Student: What is the target, and where does the binder sit on it?

Tutor: It is 8-oxo-dGTP diphosphatase from Bacteroidales, or possibly one domain of it. The binder, a nanobody, sits along an exposed strand and against the neighbouring C-terminal helix. All structures and outcomes here are computed predictions, not measurements.

Student: The target sequence is: MIHYNVVAAVVCHNGKYLCMQKGKTKFEYTSYKWEFPGGKIEPGETPQQALARELMEEMEYPVEVGEELVTVNHEYPDFSITMTAFLCTPKAEADGFKRREHADSKWCSQEELKGLDWAAADVDVVRILL

The starting nanobody is: EVQLVESGGGLVQAGGFLRLSCELRGSTSSPLSMAWFRQAPGKEREFVAGMDPLGRKTEFVKGRFTISRDNAKSTVYLQMSSLKPEDTAIYFCARSLIVIVNGERSTIYYWGRGTQVTVSS

Predicted complex (target, then binder):
């Protein structure tokens, strides 16, 4: 089974968290699910470097990467991940990101997080925020 | 290298007050998930209070022990009041990381040396 090391950004601004909806993916169980944005760590990167790079590539969104919130080990039917989630803050306008690959976005209060259809691994990150 | 340095322990009479400090030294971002534990002679180490990166508190000795944090000094505190002889213990500061495996939460702790608190009758 293929294993990926990934990072996720929990971007916080004015007491709300940036949530991103995936578009169609290869697998039904991740298609259109909600996530905290991020991606794979590439060889030679620190997790913080990977996170900043991924947000710039996917969203053109500069963030300050803060401390680790949680590490989630999750096994999907076709692959597994170790996902490290970091608390982040915007370096520029909070709404200044582009949605290059995401179908939707939403700033959620703590309570509103419960109402989204999260990707399975991201459910565990949401639980830390509640 | 990241280090946890506790201070503020000592001998105090019952009913007294102490403030324990735990300074996080080294190159790290602040704030962090921090906790206080204690271990009395012949007993297992037990959780006392904690604070997560969002600043949310969990305090098991309600009404008497309060956790707080000074981000500028990278320091977490345990304010102890109305001390009783049964509070006598070594108090440990810990940095914590939360790991979730298939929905099961566990916590990895990185411990300080501890500081002795002795409460006399």
């Amino acid at each position: 089974m293929i294993h990926y090391n990934v990072v996720a950004a929990v971007v916080c601004h004015n007491g709300k968290y940036l949530c991103m909806q995936k578009g169609k993916t290869k697998f039904e169980y991740t298609s259109y699910k909600w996530e905290f944005p991020g991606g794979k760590i590439e060889p030679g990167e620190t997790p913080q470097q990977a996170l900043a790079r991924e947000l710039m590539e996917e969203m053109e969104y500069p963030v300050e990467v803060g401390e680790e919130l949680v590490t989630v080990n999750h096994e999907y039917p076709d692959f597994s991940i170790t996902m490290t989630a970091f608390l982040c803050t915007p370096k520029a306008e909070a709404d200044g990101f582009k949605r290059r690959e995401h179908a939707d976005s939403k700033w959620c209060s703590q309570e509103e997080l419960k109402g989204l259809d999260w990707a399975a691994a991201d459910v565990d990150v949401v639980r830390i925020l509640l | 290298e990241v280090q946890l340095v506790e201070s503020g322990g000592g001998l105090v009479q019952a009913g007294g007050f102490l403030r324990l400090s735990c300074e996080l030294r080294g190159s790290t971002s602040s704030p962090l998930s921090m906790a206080w534990f204690r271990q009395a002679p012949g007993k297992e180490r037990e959780f006392v209070a904690g604070m997560d990166p969002l600043g949310r508190k969990t305090e098991f000795v309600k009404g008497r022990f309060t956790i707080s944090r000074d981000n500028a000094k990278s320091t977490v505190y345990l304010q102890m009041s109305s001390l009783k002889p049964e509070d006598t213990a070594i108090y440990f500061c810990a940095r914590s990381l939360i790991v979730i495996v298939n929905g099961e939460r566990s916590t990895i702790y990185y411990w300080g040396r501890g500081t002795q608190v002795t409460v006399s009758s």

Numbering is sequential along each chain, with no antibody scheme. How do they meet?

Tutor: The binder's CDR3 pairs with the target strand, backbone to backbone, at T71 and N73. CDR2 reaches the helix end, and CDR1 lies by the target's E67. Each trial changes the template, meaning the best design so far.

Student: What happens in the trial of binder substitutions L32->V + I98->T + I100->Y + R105->H?

Tutor: Predicted affinity is far lower. In the template, L32 contacts the target's E67 and R105 grazes I128. I98 and I100 pair with the strand and cover the target's hydrophobic V70 and I128. The variant has no reliable pose, so I can only infer that polar threonine and bulky tyrosine may suit that patch poorly.

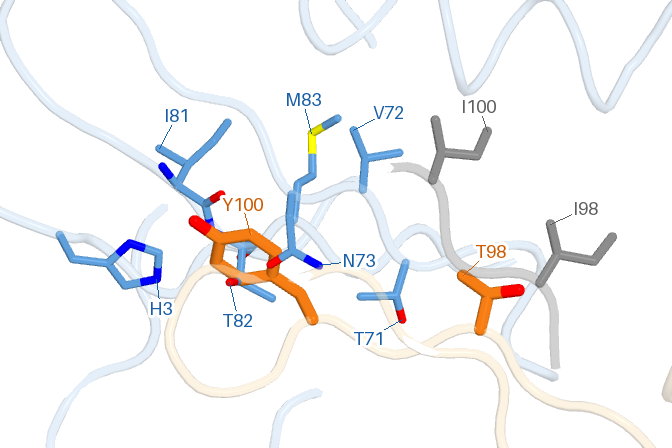
I100->Y and I98->T on the earlier pose near target T71, V72 and N73, with old side chains gray, new ones orange and target residues blue. The close-ups each come from a single predicted structure, whose polar contacts are dashed; the text goes by what most predictions agree on, which may be fewer bonds.

Student: And V99->H + I100->N?

Tutor: This is predicted to destabilize the complex greatly, and the binder's placement becomes uncertain. V99 only brushes the target's T71 and N73, whereas I100 rests on V70, D124 and I128. Losing that hydrophobic cover to asparagine is the likelier cause.

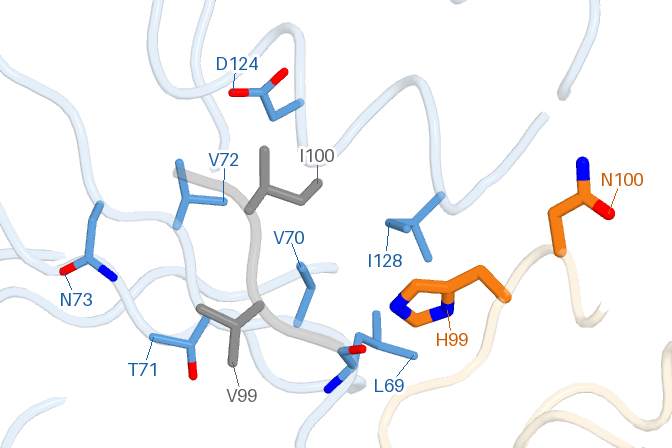
I100->N and V99->H on the earlier pose, near target V70, T71, N73, D124 and I128.

Student: What about R56->K + N102->R?

Tutor: Predicted affinity is lower. R56 in CDR2 hydrogen-bonds to the backbone of the target's I128, L129 and L130. Lysine keeps the charge but makes no lasting contact, perhaps because it lacks arginine's broad fan of donors. R102 also loses N102's backbone bond to the target's N73, so either substitution could matter.

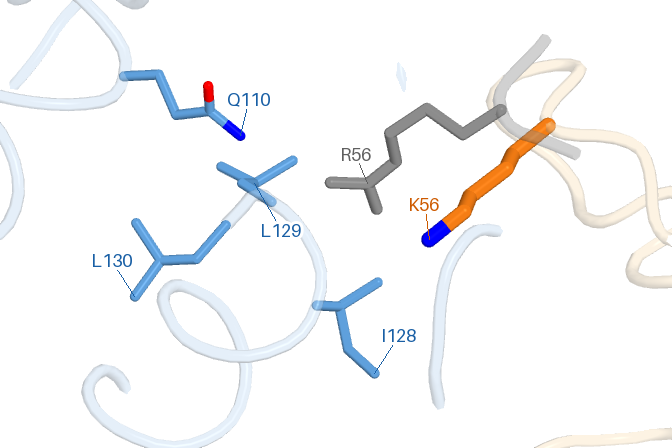
R56->K beside target Q110, I128, L129 and L130.

Student: How does S33->G + L97->K fare?

Tutor: It is predicted to stabilize the complex and becomes the template. L97 in CDR3 lies against the target's acidic E68, and lysine turns that into a salt bridge, a plausible source of the gain. G33 gives up serine's faint contact with E67, while the binder's R105 settles onto the target's I128.

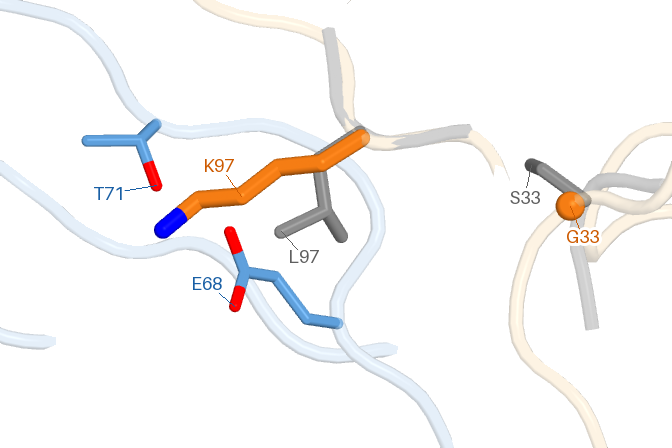
L97->K and S33->G, with target E68 and T71.

Student: What does L54->I + I98->G do?

Tutor: Predicted affinity falls steeply, with no dependable pose. L54 in CDR2 rests on the target's L87 and L129, where isoleucine's earlier branch may fit differently. Glycine removes the side chain covering V70 and I128 and probably loosens the paired strand.

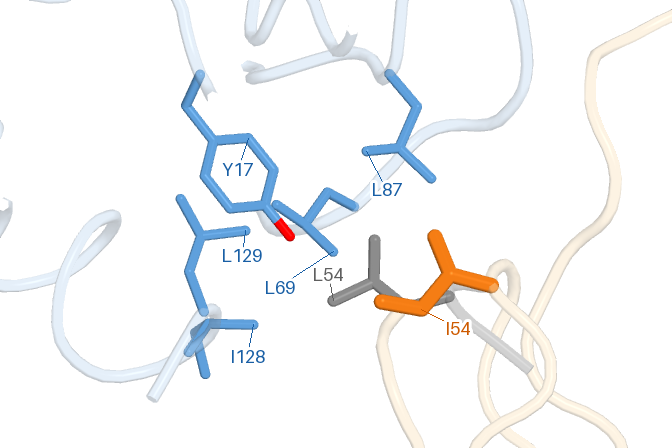
L54->I on the earlier pose, among target Y17, L69, L87, I128 and L129.

Student: And P31->A + R56->F?

Tutor: The pair is predicted to destabilize the complex severely, leaving the pose unresolved. P31 in CDR1 only skims the target's E67. Phenylalanine cannot donate R56's hydrogen bonds to the helix end, which seems the greater loss.

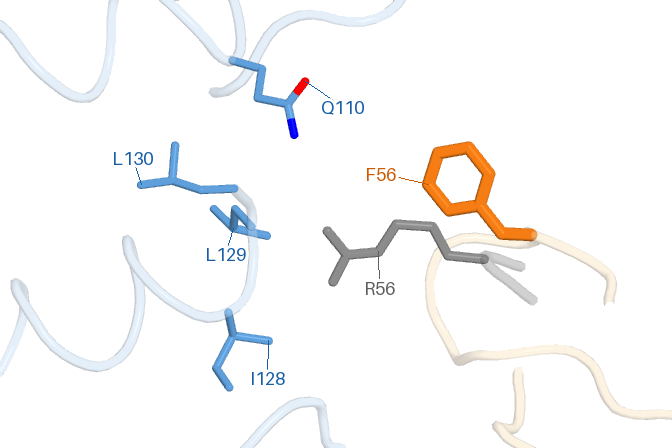
R56->F near target Q110, I128, L129 and L130.

Student: What comes of S29->T + P53->A + S96->P + V99->I?

Tutor: Predicted affinity is higher, and this becomes the template. T29 rests on the target's E67, where serine has no stable contact. A53 also meets E67, whereas proline only grazes E68 and L87. P96 stays off the target, I99 remains as peripheral as valine, and K97 gains a hydrogen bond to the target's T71. No single substitution can take the credit.

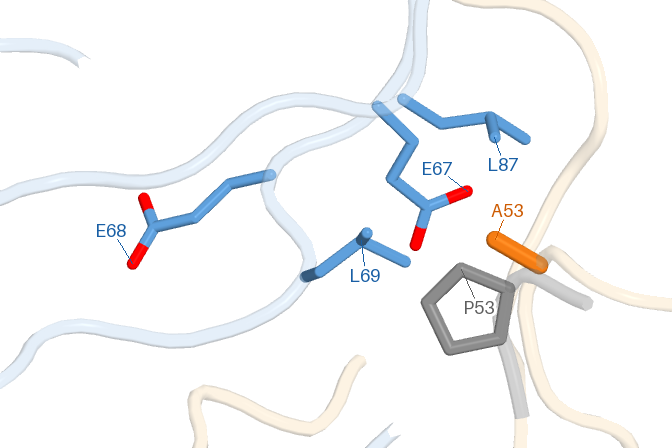
P53->A with target E67, E68, L69 and L87.

Student: What about T29->I + G33->L?

Tutor: This is predicted to destabilize the complex. I29 touches the target's G66 as well as E67, but L33 loses the backbone hydrogen bond that G33 makes to E67 in this template. A53 leaves E67, and K97 loses both E68 and T71. The added bulk may shift the neighbouring loops.

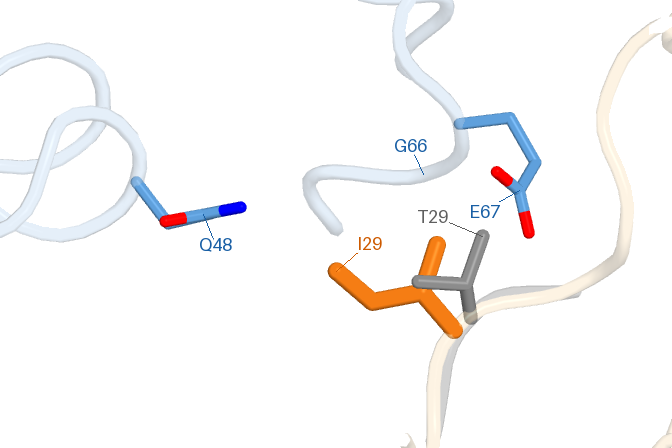
T29->I near target Q48, G66 and E67.

Student: And L32->K + G33->S + V101->N + S106->G?

Tutor: Predicted affinity is much lower, and no trustworthy pose emerges. In the template, L32 grazes the target's E67, G33 bonds to it, V101 rests on N73, and S106 has no regular partner. Losing glycine may disturb CDR1, but these contacts don't identify a cause.

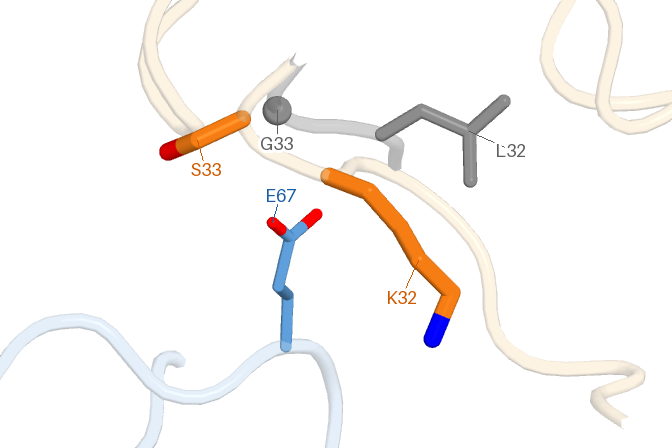
L32->K and G33->S on the earlier pose, beside target E67.

Student: How about T29->D + I100->Y?

Tutor: A large drop in affinity is predicted. D29 leaves the target's E67, as like charges might. Y100 ends up at P47 and Q48, away from isoleucine's site and its strand pairing. The binder's K97 and V101 lose their partners too, suggesting that the whole nanobody shifts.

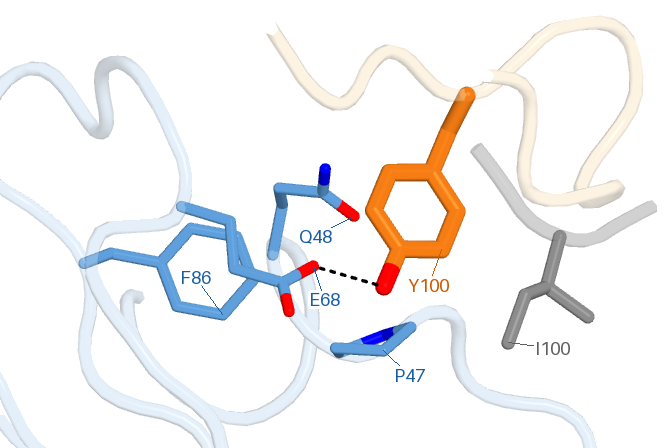
I100->Y with the old binder laid onto the new pose, near target P47, Q48, E68 and F86.

Student: What happens with L32->R + R105->L?

Tutor: Predicted affinity is about unchanged, so the template stays. R32 lies more fully against the target's E67 than leucine does, though without a salt bridge, while A53 loses its contact there. L105 merely brushes R127 and I128, much as arginine brushes I128. Both positions seem peripheral.

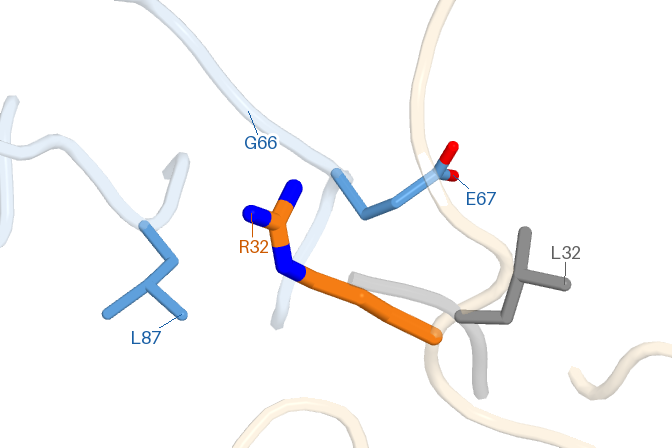
L32->R with target G66, E67 and L87.

Student: And L54->E + R56->G + K97->Y + N102->E?

Tutor: These are predicted to destabilize the complex heavily, with no clear pose. The template has L54 on the target's L87, R56 at the helix end, K97 bonded to E68 and T71, and N102 paired with N73. Removing positive charges and adding negative ones probably suits this acidic site badly.

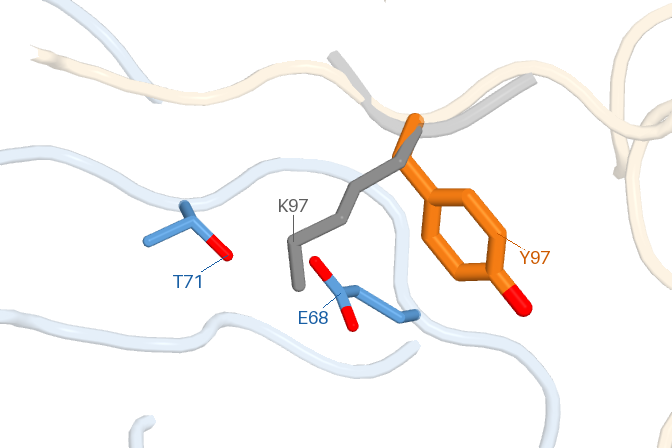
K97->Y on the earlier pose, beside target E68 and T71.

Student: What about I98->Y + I99->F?

Tutor: Predicted affinity goes down. Y98 keeps the target's V70 and the backbone bond to T71 but loses I128. F99 leans on T71 more than isoleucine does, while K97's hydrogen bond there disappears. The rings may crowd the strand.

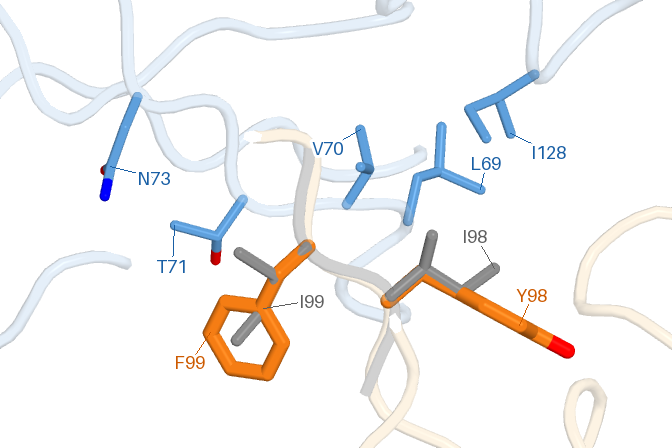
I98->Y and I99->F along target L69, V70, T71, N73 and I128.

Student: And A53->L + I100->H?

Tutor: Predicted affinity is far lower, and the pose is uncertain. A53 sits against the target's E67, where leucine may be too large. Histidine puts a polar ring where I100 covers V70 and I128, echoing the other variants that replace this isoleucine.

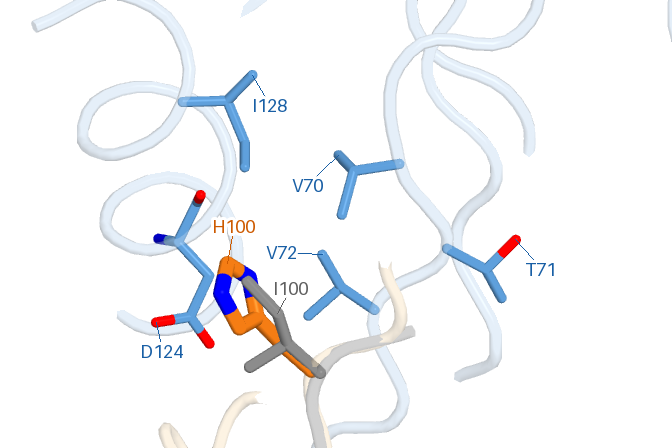
I100->H near target V70, T71, V72, D124 and I128.

Student: What does A53->V + V101->N do?

Tutor: It is predicted to stabilize the complex, giving a new template. V53 keeps the target's E67 and adds hydrophobic L69. N101 hydrogen-bonds to N73, which valine only rests against. The binder's T29 also gains a hydrogen bond to E67, and N102 one to the backbone of E75. V101->N appears in an earlier losing trial too, so its companions evidently matter.

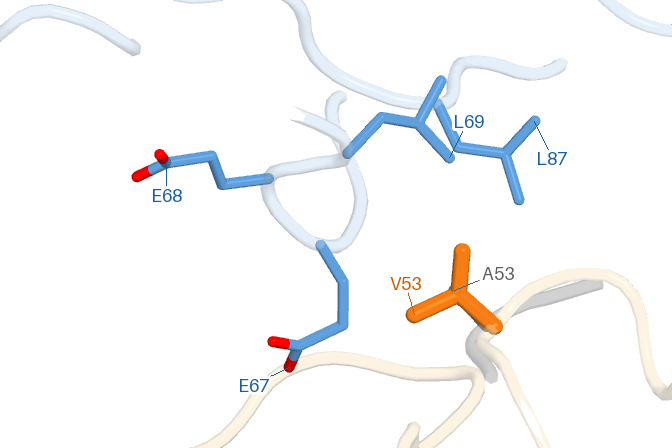
A53->V with target E67, E68, L69 and L87.

Student: And R56->F + I98->F?

Tutor: Together they are predicted to destabilize the complex markedly. F56 loses arginine's bonds to the helix end. F98 keeps isoleucine's contacts with the target's V70 and T71, although K97's bond to T71 goes. The lost arginine is the likelier main cause.

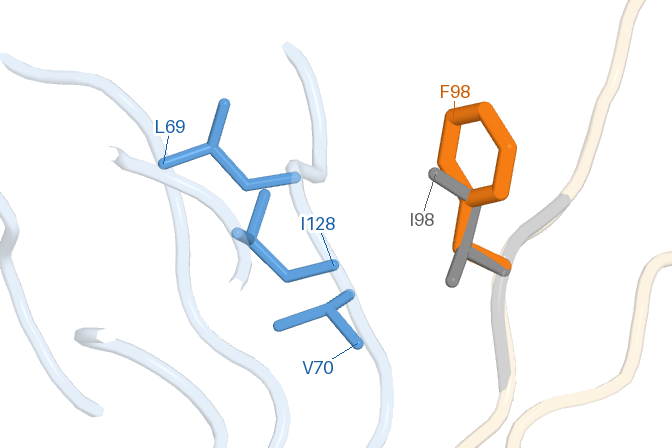
I98->F beside target L69, V70 and I128.

Student: Which design is best overall?

Tutor: The template carrying S29->T + S33->G + P53->V + S96->P + L97->K + V99->I + V101->N. Its predicted affinity is far higher than the start's, and its modelled interface is confident.

Its sequence is: EVQLVESGGGLVQAGGFLRLSCELRGSTTSPLGMAWFRQAPGKEREFVAGMDVLGRKTEFVKGRFTISRDNAKSTVYLQMSSLKPEDTAIYFCARPKIIINNGERSTIYYWGRGTQVTVSS

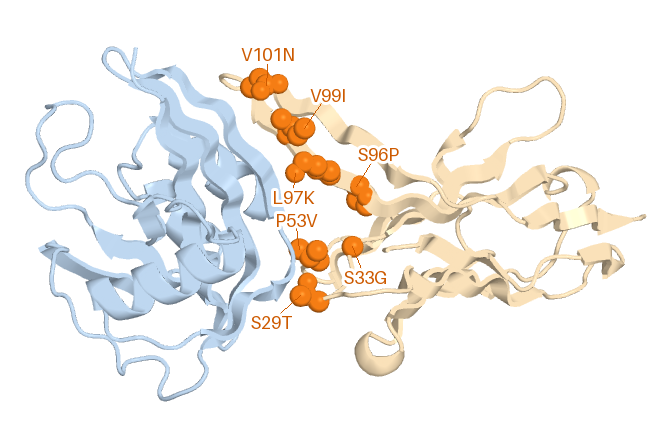
The final complex, with the target pale blue, the binder pale orange and side chains that differ from the start as orange spheres.

Student: So what does this target want from a binder?

Tutor: The predictions favor a CDR3 paired with the target's T71 and N73, with branched aliphatic I98 and I100 over V70 and the adjoining helix. They favor R56 bonding to the helix end, and hydrophobic V53 and L54 against the target's L69, L87 and L129. The acidic E67 and E68 suit positive or hydrogen-bonding partners, here the binder's R95, K97 and T29, while N101 and N102 supply polar contacts at the target's N73 and E75.

They disfavor replacing the binder's R56, putting rings or polar residues at 98 and 100, giving up G33, and adding acidic side chains near the target's glutamates. Since substitutions always come in groups, each of these preferences is an inference.